# Substitutions in a minibinder against a Pseudomonas cupin

The target is the Cupin 2 conserved barrel domain-containing protein from Pseudomonas.

Target sequence: MKAIPIQAVLDGIPKPHPFAPACAELQPVAPFQPGPATVQLGHLDGEGPWQRHPEGDALLQVLEGEMEISLLAVIGLVREPLPAGSLYVVPRGLWYRLEAKAASILAVLPEKGESERSAYPLRVERSA

Starting binder sequence: DPDEPARILKAILSSDQFTTLVRMLTEMNMNGDLALLKKVKKFKKELRKLISDLSGKKQKAVMDAVDQALKNYYAEAEANGVDMPILRQ

Computed backbone of the complex, before any changes:
Amino acid sequence: MKAIPIQAVLDGIPKPHPFAPACAELQPVAPFQPGPATVQLGHLDGEGPWQRHPEGDALLQVLEGEMEISLLAVIGLVREPLPAGSLYVVPRGLWYRLEAKAASILAVLPEKGESERSAYPLRVERSA
Amino acid sequence: DPDEPARILKAILSSDQFTTLVRMLTEMNMNGDLALLKKVKKFKKELRKLISDLSGKKQKAVMDAVDQALKNYYAEAEANGVDMPILRQ
């Protein structure tokens, strides 16, 4: 799970011929299954809450600034930088937290989600 | 360091392999699907091959972290009143 550097990926995709009537074929870059979801825009300065979406993947795109994502994989904590112009797919059910110094974000977030402000949500248990 | 196994796995596995592992373990913790246990056991066999060049200490740390994720699944299942003896090891 690494941030996808959008411009670097685009640079490697052939541009459409100037005289072709349609754009080039779109290239898949990550699996993404959000379920019912909304597209959201926002700003982040500082640390967000821990979040997870049990029923779908989340997509995050950094428009301006830079972020770091912390992920509580079941096997331990992982951190990944999210520079400006990158996108990231958070697998469903995975706890994540964003941290930024004045970043702008586009997100596709599943409608159902959980949030937690504690420092470490591994003790958050499922309700019966 | 409780997070070292995750860093080792992220460094050794391809991005696709690491994502697959994390998704499988997370699905087990969310849904309790016993069909996923077979997939995890198969992945553990392949994982042992991929880490065979690491020190024995690091190999053990990696495998213990995966096995601990399975035990956390058992603990969540029990806390929610599900008895899953086939997953207790």

All structures and binding effects described here are computed predictions rather than measurements.

## L9Y

The binder substitution L9Y ranks lower than the starting design, which remains the incumbent. L9, in the binder's first helix, rests against target I75. Tyrosine brings a ring and a polar hydroxyl to this nonpolar contact. The hydroxyl may be hard to accommodate, but the variant has no reliable pose in which to check this.

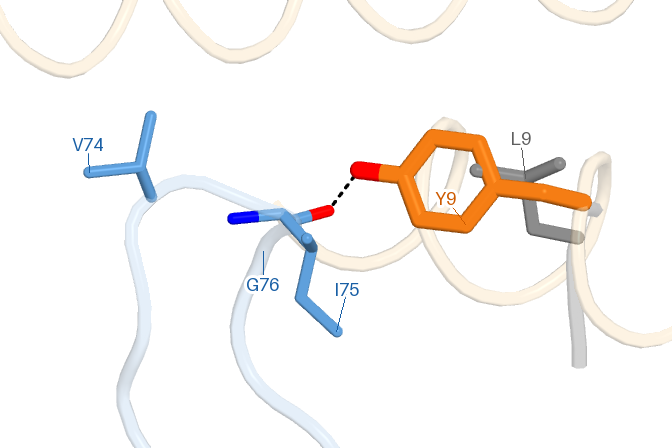
L9Y near target V74, I75 and G76, with the old side chain in gray, the new one in orange and target residues in blue. The close-ups each come from a single predicted structure, whose polar contacts are dashed; a bond that most other predictions lack is treated as absent in the text.

## F18A and E27Y

Together, F18A and E27Y are predicted to be harmful, and neither is kept. In helix 2 of the incumbent, F18 lies against target M1 and I75, while E27 forms a salt bridge with target R92. Alanine gives up most of the nonpolar surface at one site, and tyrosine removes the charge at the other. The variant's placement is uncertain, and either substitution could be responsible.

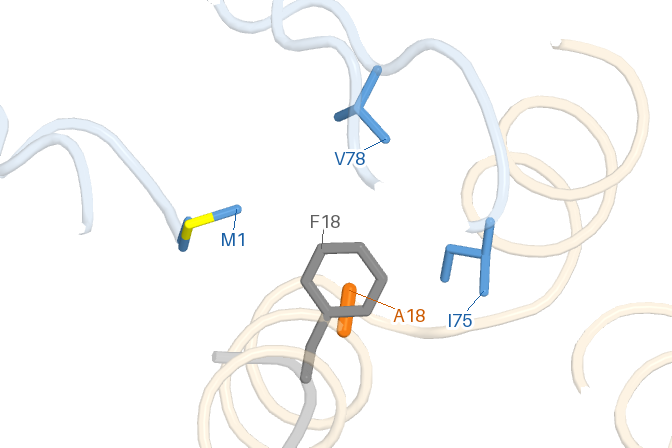
F18A beside target M1, I75 and V78, with the variant laid onto the earlier pose.

## K10D

Predicted affinity falls with K10D, so the lysine stays. From helix 1, binder K10 touches target V78 and pairs its positive charge with target E80. Aspartate is shorter and negative, so it probably replaces that attraction with repulsion, although its contacts cannot be modelled with confidence.

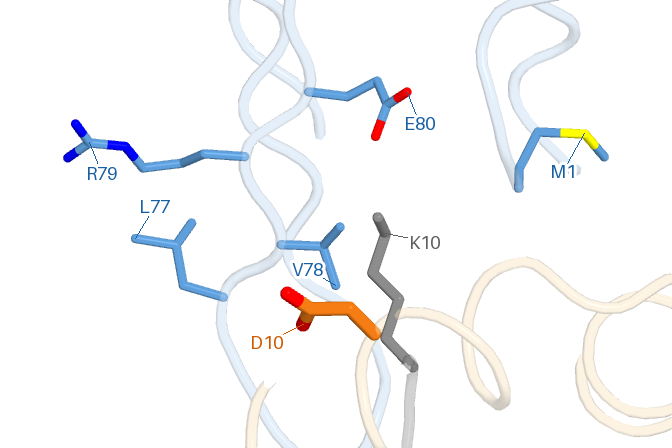
K10D with target M1 and residues L77 to E80.

## R23E and E76S

The variant carrying R23E and E76S scores below the incumbent and is dropped. Binder R23, in helix 2, forms a salt bridge with target D57 and leans on target P91. Binder E76, in helix 4, pairs with target R126. Reversing the first charge and removing the second plausibly costs both attractions, but no dependable pose emerges and their effects cannot be separated.

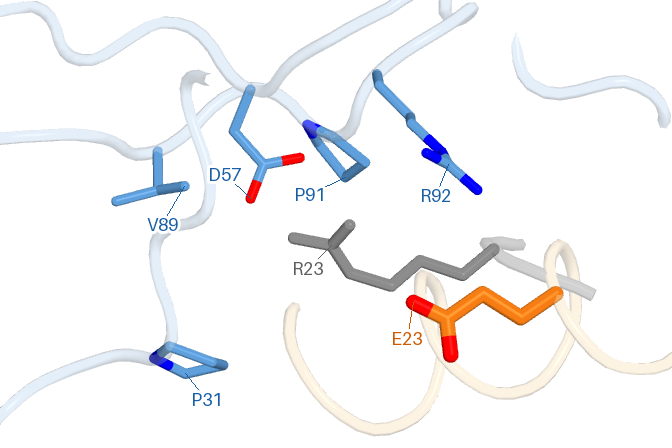
R23E superimposed on the earlier pose, near target D57, P91 and R92.

## L9W

With L9W the modelled interface deteriorates, and the starting design stands. The leucine that meets target I75 gives way to the largest aromatic side chain, and the binder's position becomes uncertain. Like tyrosine, tryptophan combines bulk with a polar group, which may suit this nonpolar spot poorly.

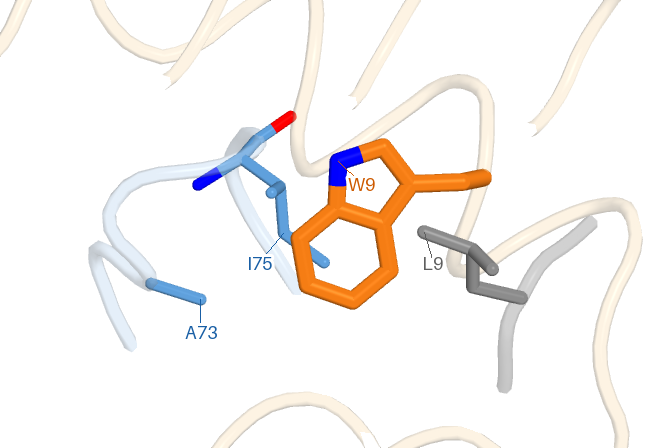
L9W next to target A73 and I75, overlaid on the earlier pose.

## M30W and A69V

Combining M30W with A69V ranks lower, and both are discarded. Binder M30, in helix 2, fits against target P54, R92 and G93, and binder A69, in helix 4, touches target V74. Both substitutions add volume, and tryptophan lacks methionine's ability to bend around a surface. Crowding at either site is a possible cause, with no trustworthy pose to confirm it.

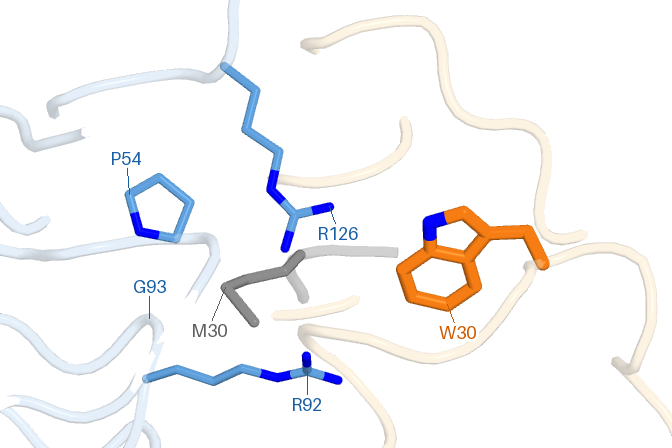
M30W laid onto the earlier pose, among target P54, R92, G93 and R126.

## L9F and E27P

The modelled interface improves with L9F and E27P, and this variant becomes the incumbent. Binder F9 keeps the contact with target I75, using a ring that has no polar group. Binder P27 gives up glutamate's salt bridge to target R92 and sits against target V74 and L94.

The whole pose shifts. Binder A6 gains a backbone-to-backbone hydrogen bond with target I75, and binder K10 and N31 gain hydrogen bonds to the backbones of target R79 and E125, respectively. Meanwhile K10 leaves target V78, and binder V22 leaves target A73 and L94. The new seating may explain the gain, but neither substitution can be credited alone.

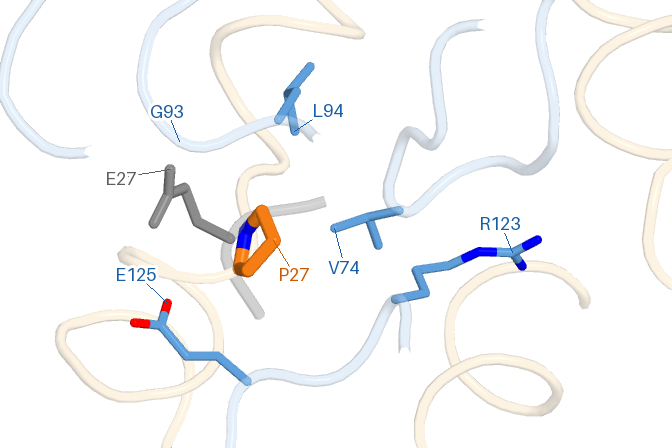
E27P near target V74, G93 and L94, with the old binder laid onto the new pose.

## V82S

V82S scores far below the new incumbent and is not kept. V82 lies in a binder loop and makes a nonpolar contact with target V124. Serine is smaller and polar, and the variant cannot be placed reliably. The size of the loss suggests that this hydrophobic contact helps hold the loop against the target.

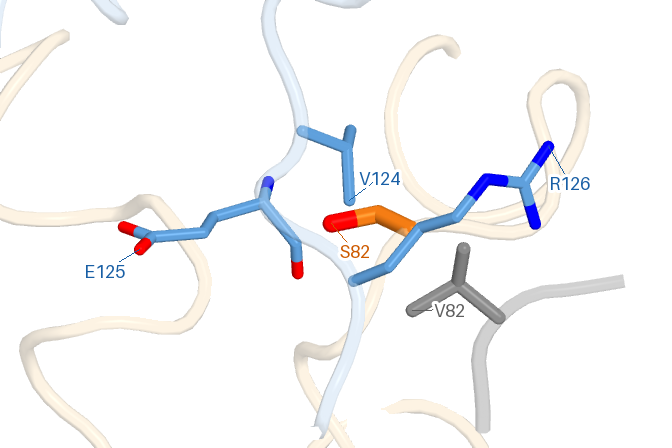
V82S overlaid on the earlier pose, beside target V124, E125 and R126.

## F9Y and M28W

Predicted affinity falls sharply with F9Y and M28W, leaving the incumbent in place. Binder F9 contacts target I75, and binder M28, in helix 2, lies along target R92. The variant has no well-defined pose. Tyrosine at position 9 again accompanies a loss, consistent with an unwelcome hydroxyl, though the bulk of tryptophan could matter as much.

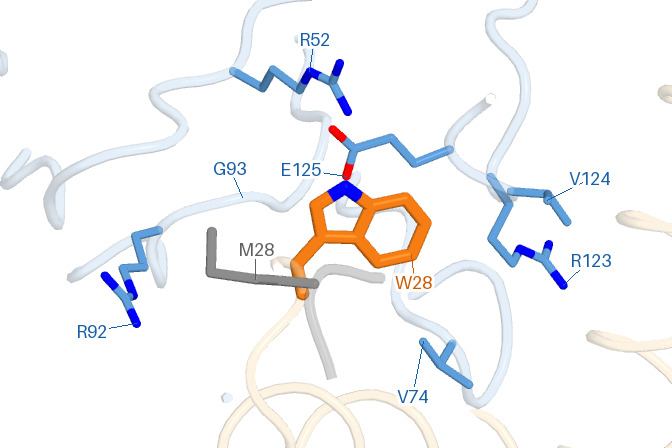
M28W on the earlier pose, with target residues including V74, R92 and R123.

## V22A and M84G

The pair V22A and M84G is predicted to be very harmful and is set aside. Binder V22, in helix 2, presses against target I75, whereas M84, in a binder loop, only grazes target V124. Both substitutions remove nonpolar surface, and glycine also makes a backbone more flexible. Lost packing is a reasonable inference, but the variant's pose is unresolved.

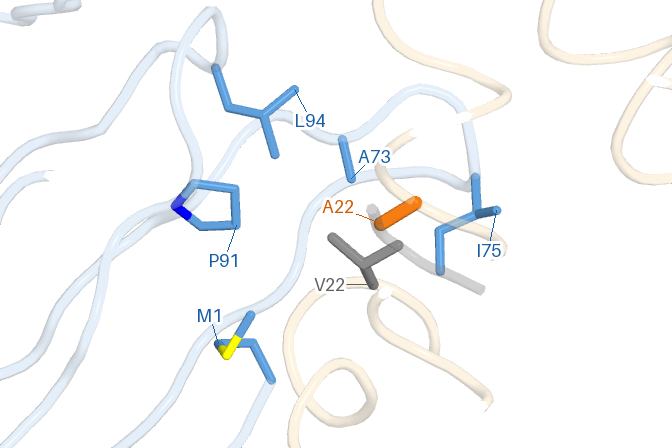
V22A superimposed on the earlier pose, near target M1, I75 and L94.

## S15N and F18L

S15N with F18L ranks higher, and both helix 2 substitutions pass into the incumbent. Binder S15 hardly reaches target K2, while the longer N15 lies against it and hydrogen bonds to its backbone. Binder F18 contacts target M1, I75 and V78, whereas L18 only brushes M1 and I75. Binder P27 also loses its contact with target V74.

The new hydrogen bond may outweigh the lost packing, or leucine may let the helix settle more comfortably. This variant does not distinguish the two.

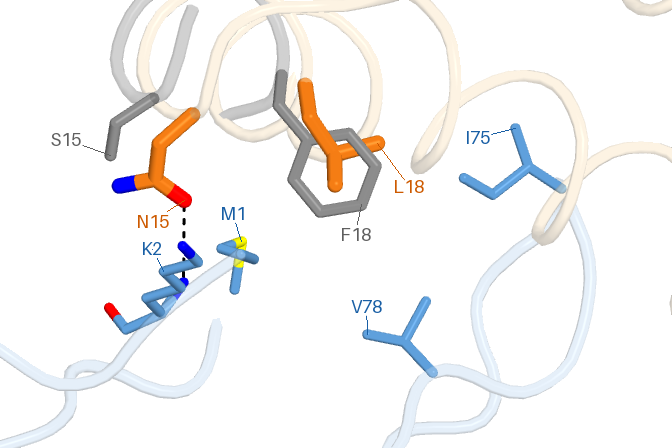
F18L and S15N with target M1, K2, I75 and V78.

## P27D

Predicted affinity rises greatly with P27D, which is carried forward. Binder P27 rests on target G93 and L94, and D27 instead forms a salt bridge with target R92. Elsewhere, binder N15 moves its packing from target K2 to M1 and adds a hydrogen bond to the M1 backbone. Binder V22 regains target L94, while binder T19 and L21 lose touch with target M1 and I75, respectively.

Aspartate probably helps both by complementing the arginine and by restoring the backbone NH that proline cannot offer to helix 2.

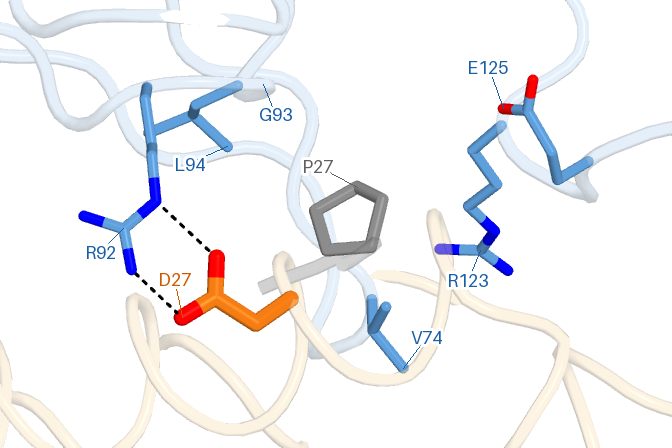
P27D among target residues including R92, G93 and L94.

## N15E and N80Y

N15E and N80Y are predicted to be harmless but bring no gain, so the incumbent stays. Like asparagine, binder E15 hydrogen bonds to the backbone of target M1 and K2 and touches M1, and it adds packing against K2. In helix 4, binder Y80 meets target L122 just as N80 does. Preserving these contacts may be why the new charge and ring make little difference.

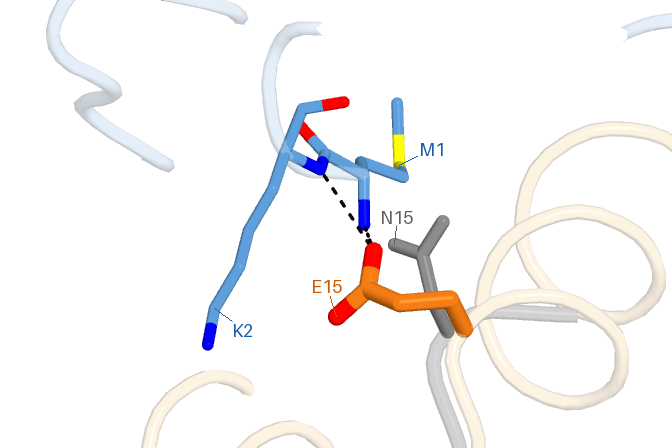
N15E beside target M1 and K2.

## D27E and N29E

The variant with D27E and N29E scores about level with the incumbent and is not adopted. Binder E27 keeps the salt bridge to target R92, suggesting that either acid can serve. Nearby in helix 2, binder E29 still touches target V74 but lacks N29's hydrogen bonds to the backbone of target R123 and E125.

Hydrogen bonds from binder K10 and E76 to the backbones of target R79 and V124 also disappear, as does a close approach between the positive charges of binder R23 and target R92. Relief of that repulsion may offset the losses.

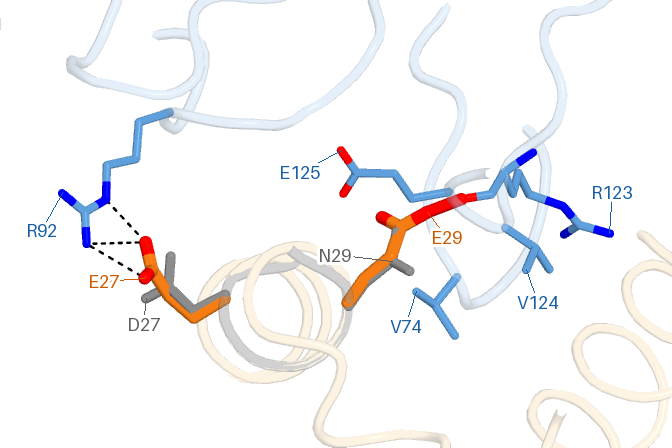
N29E and D27E with target V74, R92 and R123 to E125.

## E76D and N80E

Predicted affinity is essentially unchanged by E76D and N80E, and neither is retained. In helix 4, binder E76 lies along target L122 to V124, hydrogen bonds to that backbone and forms a salt bridge with target R123. The shorter D76 keeps only the salt bridge.

Binder E80 preserves asparagine's contact with target L122 and adds a salt bridge and a backbone hydrogen bond with target R126. Binder A6 loses target G76. The gains at position 80 may balance the losses elsewhere.

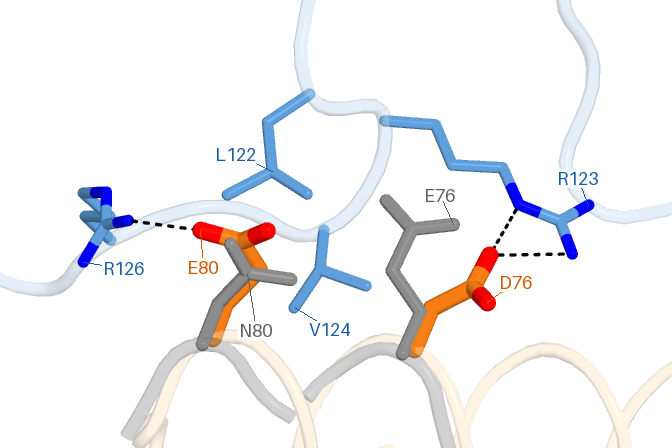
E76D and N80E alongside target L122, R123, V124 and R126.

## N29Q

The modelled interface deteriorates with N29Q, so asparagine stays. Binder Q29 still touches target V74 and hydrogen bonds to the backbone of target R123, but the bond to target E125 is gone. An extra methylene may position the amide less well. That lost bond is unlikely to be the whole explanation, since the variant with D27E and N29E also lacks it and holds level.

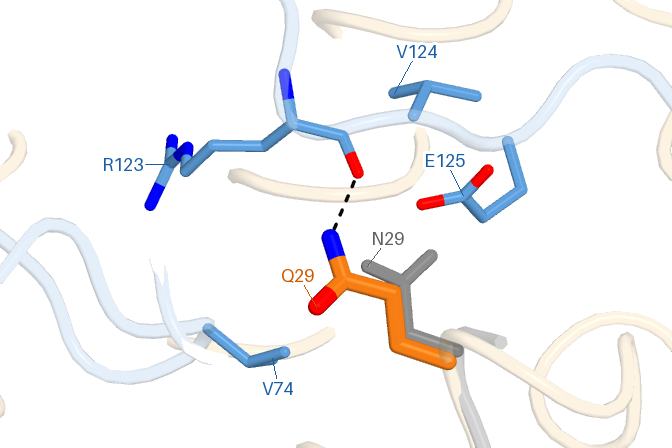
N29Q near target V74, R123, V124 and E125.

## D3Q and L34W

D3Q together with L34W ranks far lower and is dropped. In helix 1, binder Q3 still rests on target L77 but loses aspartate's hydrogen bond to its backbone. In a binder loop, W34 contacts target V74 as leucine does.

Binder A6 also loses target G76, and target M1 exchanges its packing with binder N15 and L18 for a contact with T19. The missing hydrogen bond or the larger loop residue could each be unsettling the fit.

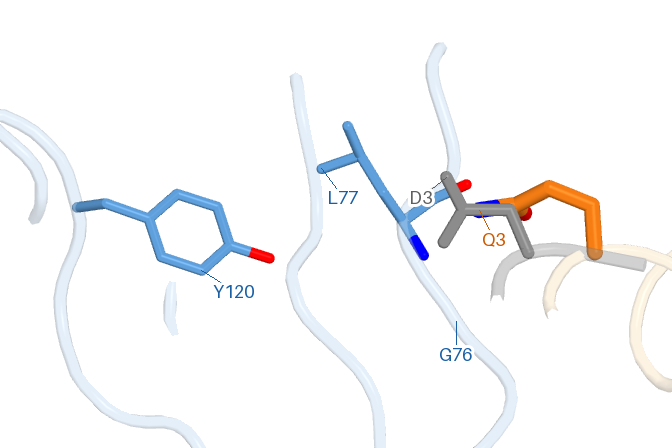
D3Q with target G76, L77 and Y120.

## P5W and N15I

With P5W and N15I, predicted affinity falls steeply, and the incumbent is unchanged. Binder P5, in helix 1, makes only glancing contact with target I75, while binder N15 hydrogen bonds to the backbone of target M1 and K2. An isoleucine side chain cannot make such bonds, unlike the glutamate tolerated earlier. This may explain the loss, but the pose is unreliable and the tryptophan could contribute.

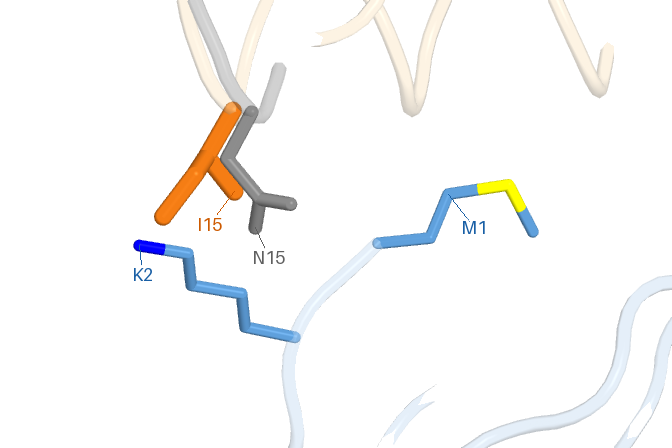
N15I laid onto the earlier pose, next to target M1 and K2.

## L18F and V62A

The variant combining L18F and V62A scores far below the incumbent and is discarded. Binder L18 touches target M1, and F18 extends this to target I75 and V78. Binder position 62, in helix 4, has no consistent target contact with either side chain.

Binder P5, T19 and V22 gain contacts with target I75, M1 and A73, respectively. However, binder N15 stops packing against target M1, V22 leaves target I75, and binder N29 loses its hydrogen bond to the backbone of target R123. These mixed changes do not clearly explain so large a loss. Phenylalanine may displace its neighbours, or alanine may weaken the binder's own core.

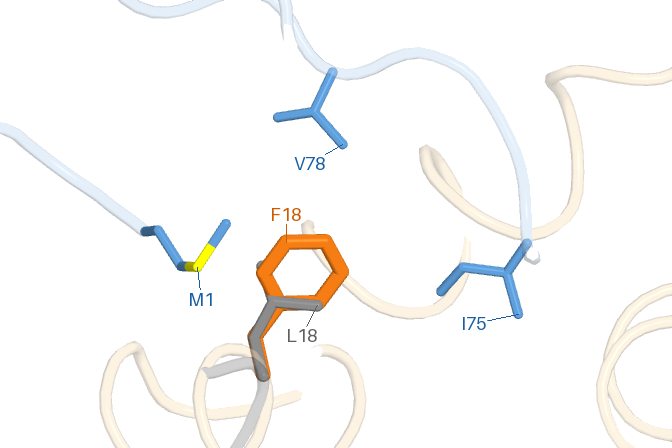
L18F beside target M1, I75 and V78.

## The final design

The best design overall is the incumbent established by P27D, which ranks far higher than the start. Relative to the starting sequence it carries L9F, S15N, F18L and E27D, the last reached by way of proline. Its interface is predicted with confidence.

Final binder sequence: DPDEPARIFKAILSNDQLTTLVRMLTDMNMNGDLALLKKVKKFKKELRKLISDLSGKKQKAVMDAVDQALKNYYAEAEANGVDMPILRQ

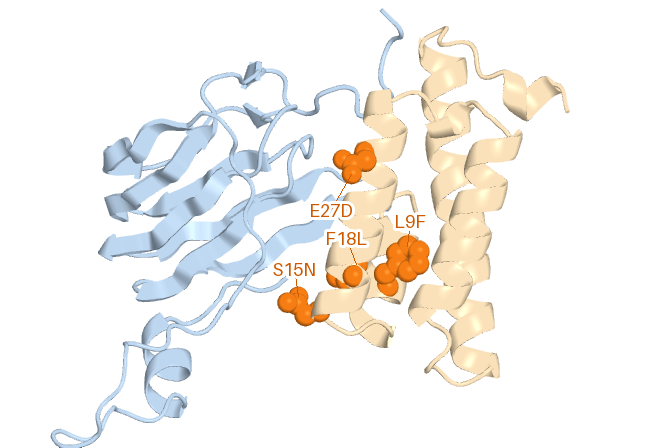
The whole final complex, with the target in pale blue, the binder in pale orange and side chains that differ from the start as orange spheres.

## What this target wants from a binder

The predictions favor nonpolar side chains around the target loop bearing V74 and I75. Binder A6, F9 and V22 cover I75, while binder L25, L34 and Y73 surround V74. Binder V82 adds a contact with target V124 for which serine is a poor replacement. Leucine or phenylalanine suits binder position 9, and the highest-ranking designs have leucine at 18 and methionine at 30.

They also favor polar side chains that reach the target's backbone: binder D3 to target L77, N15 to target M1 and K2, N29 to target R123 and E125, and E76 to target R123 and V124. Charges should be complementary, with an acid at binder position 27 facing target R92, another at 76 facing target R123, and basic residues at 10 and 23 facing target E80 and D57. In paired substitutions, glutamate is tolerated at binder positions 15, 27, 29 and 80, as are aspartate at 76 and tyrosine at 80.

The clearest things to avoid in the binder are tyrosine or tryptophan at 9, aspartate at 10, glutamine at 29, serine at 82 and proline in place of aspartate at 27. With less certainty, because the evidence comes from paired substitutions, the predictions also disfavor reversing the charge at 23, placing isoleucine at 15, trimming nonpolar contacts to alanine and adding tryptophan elsewhere along the interface.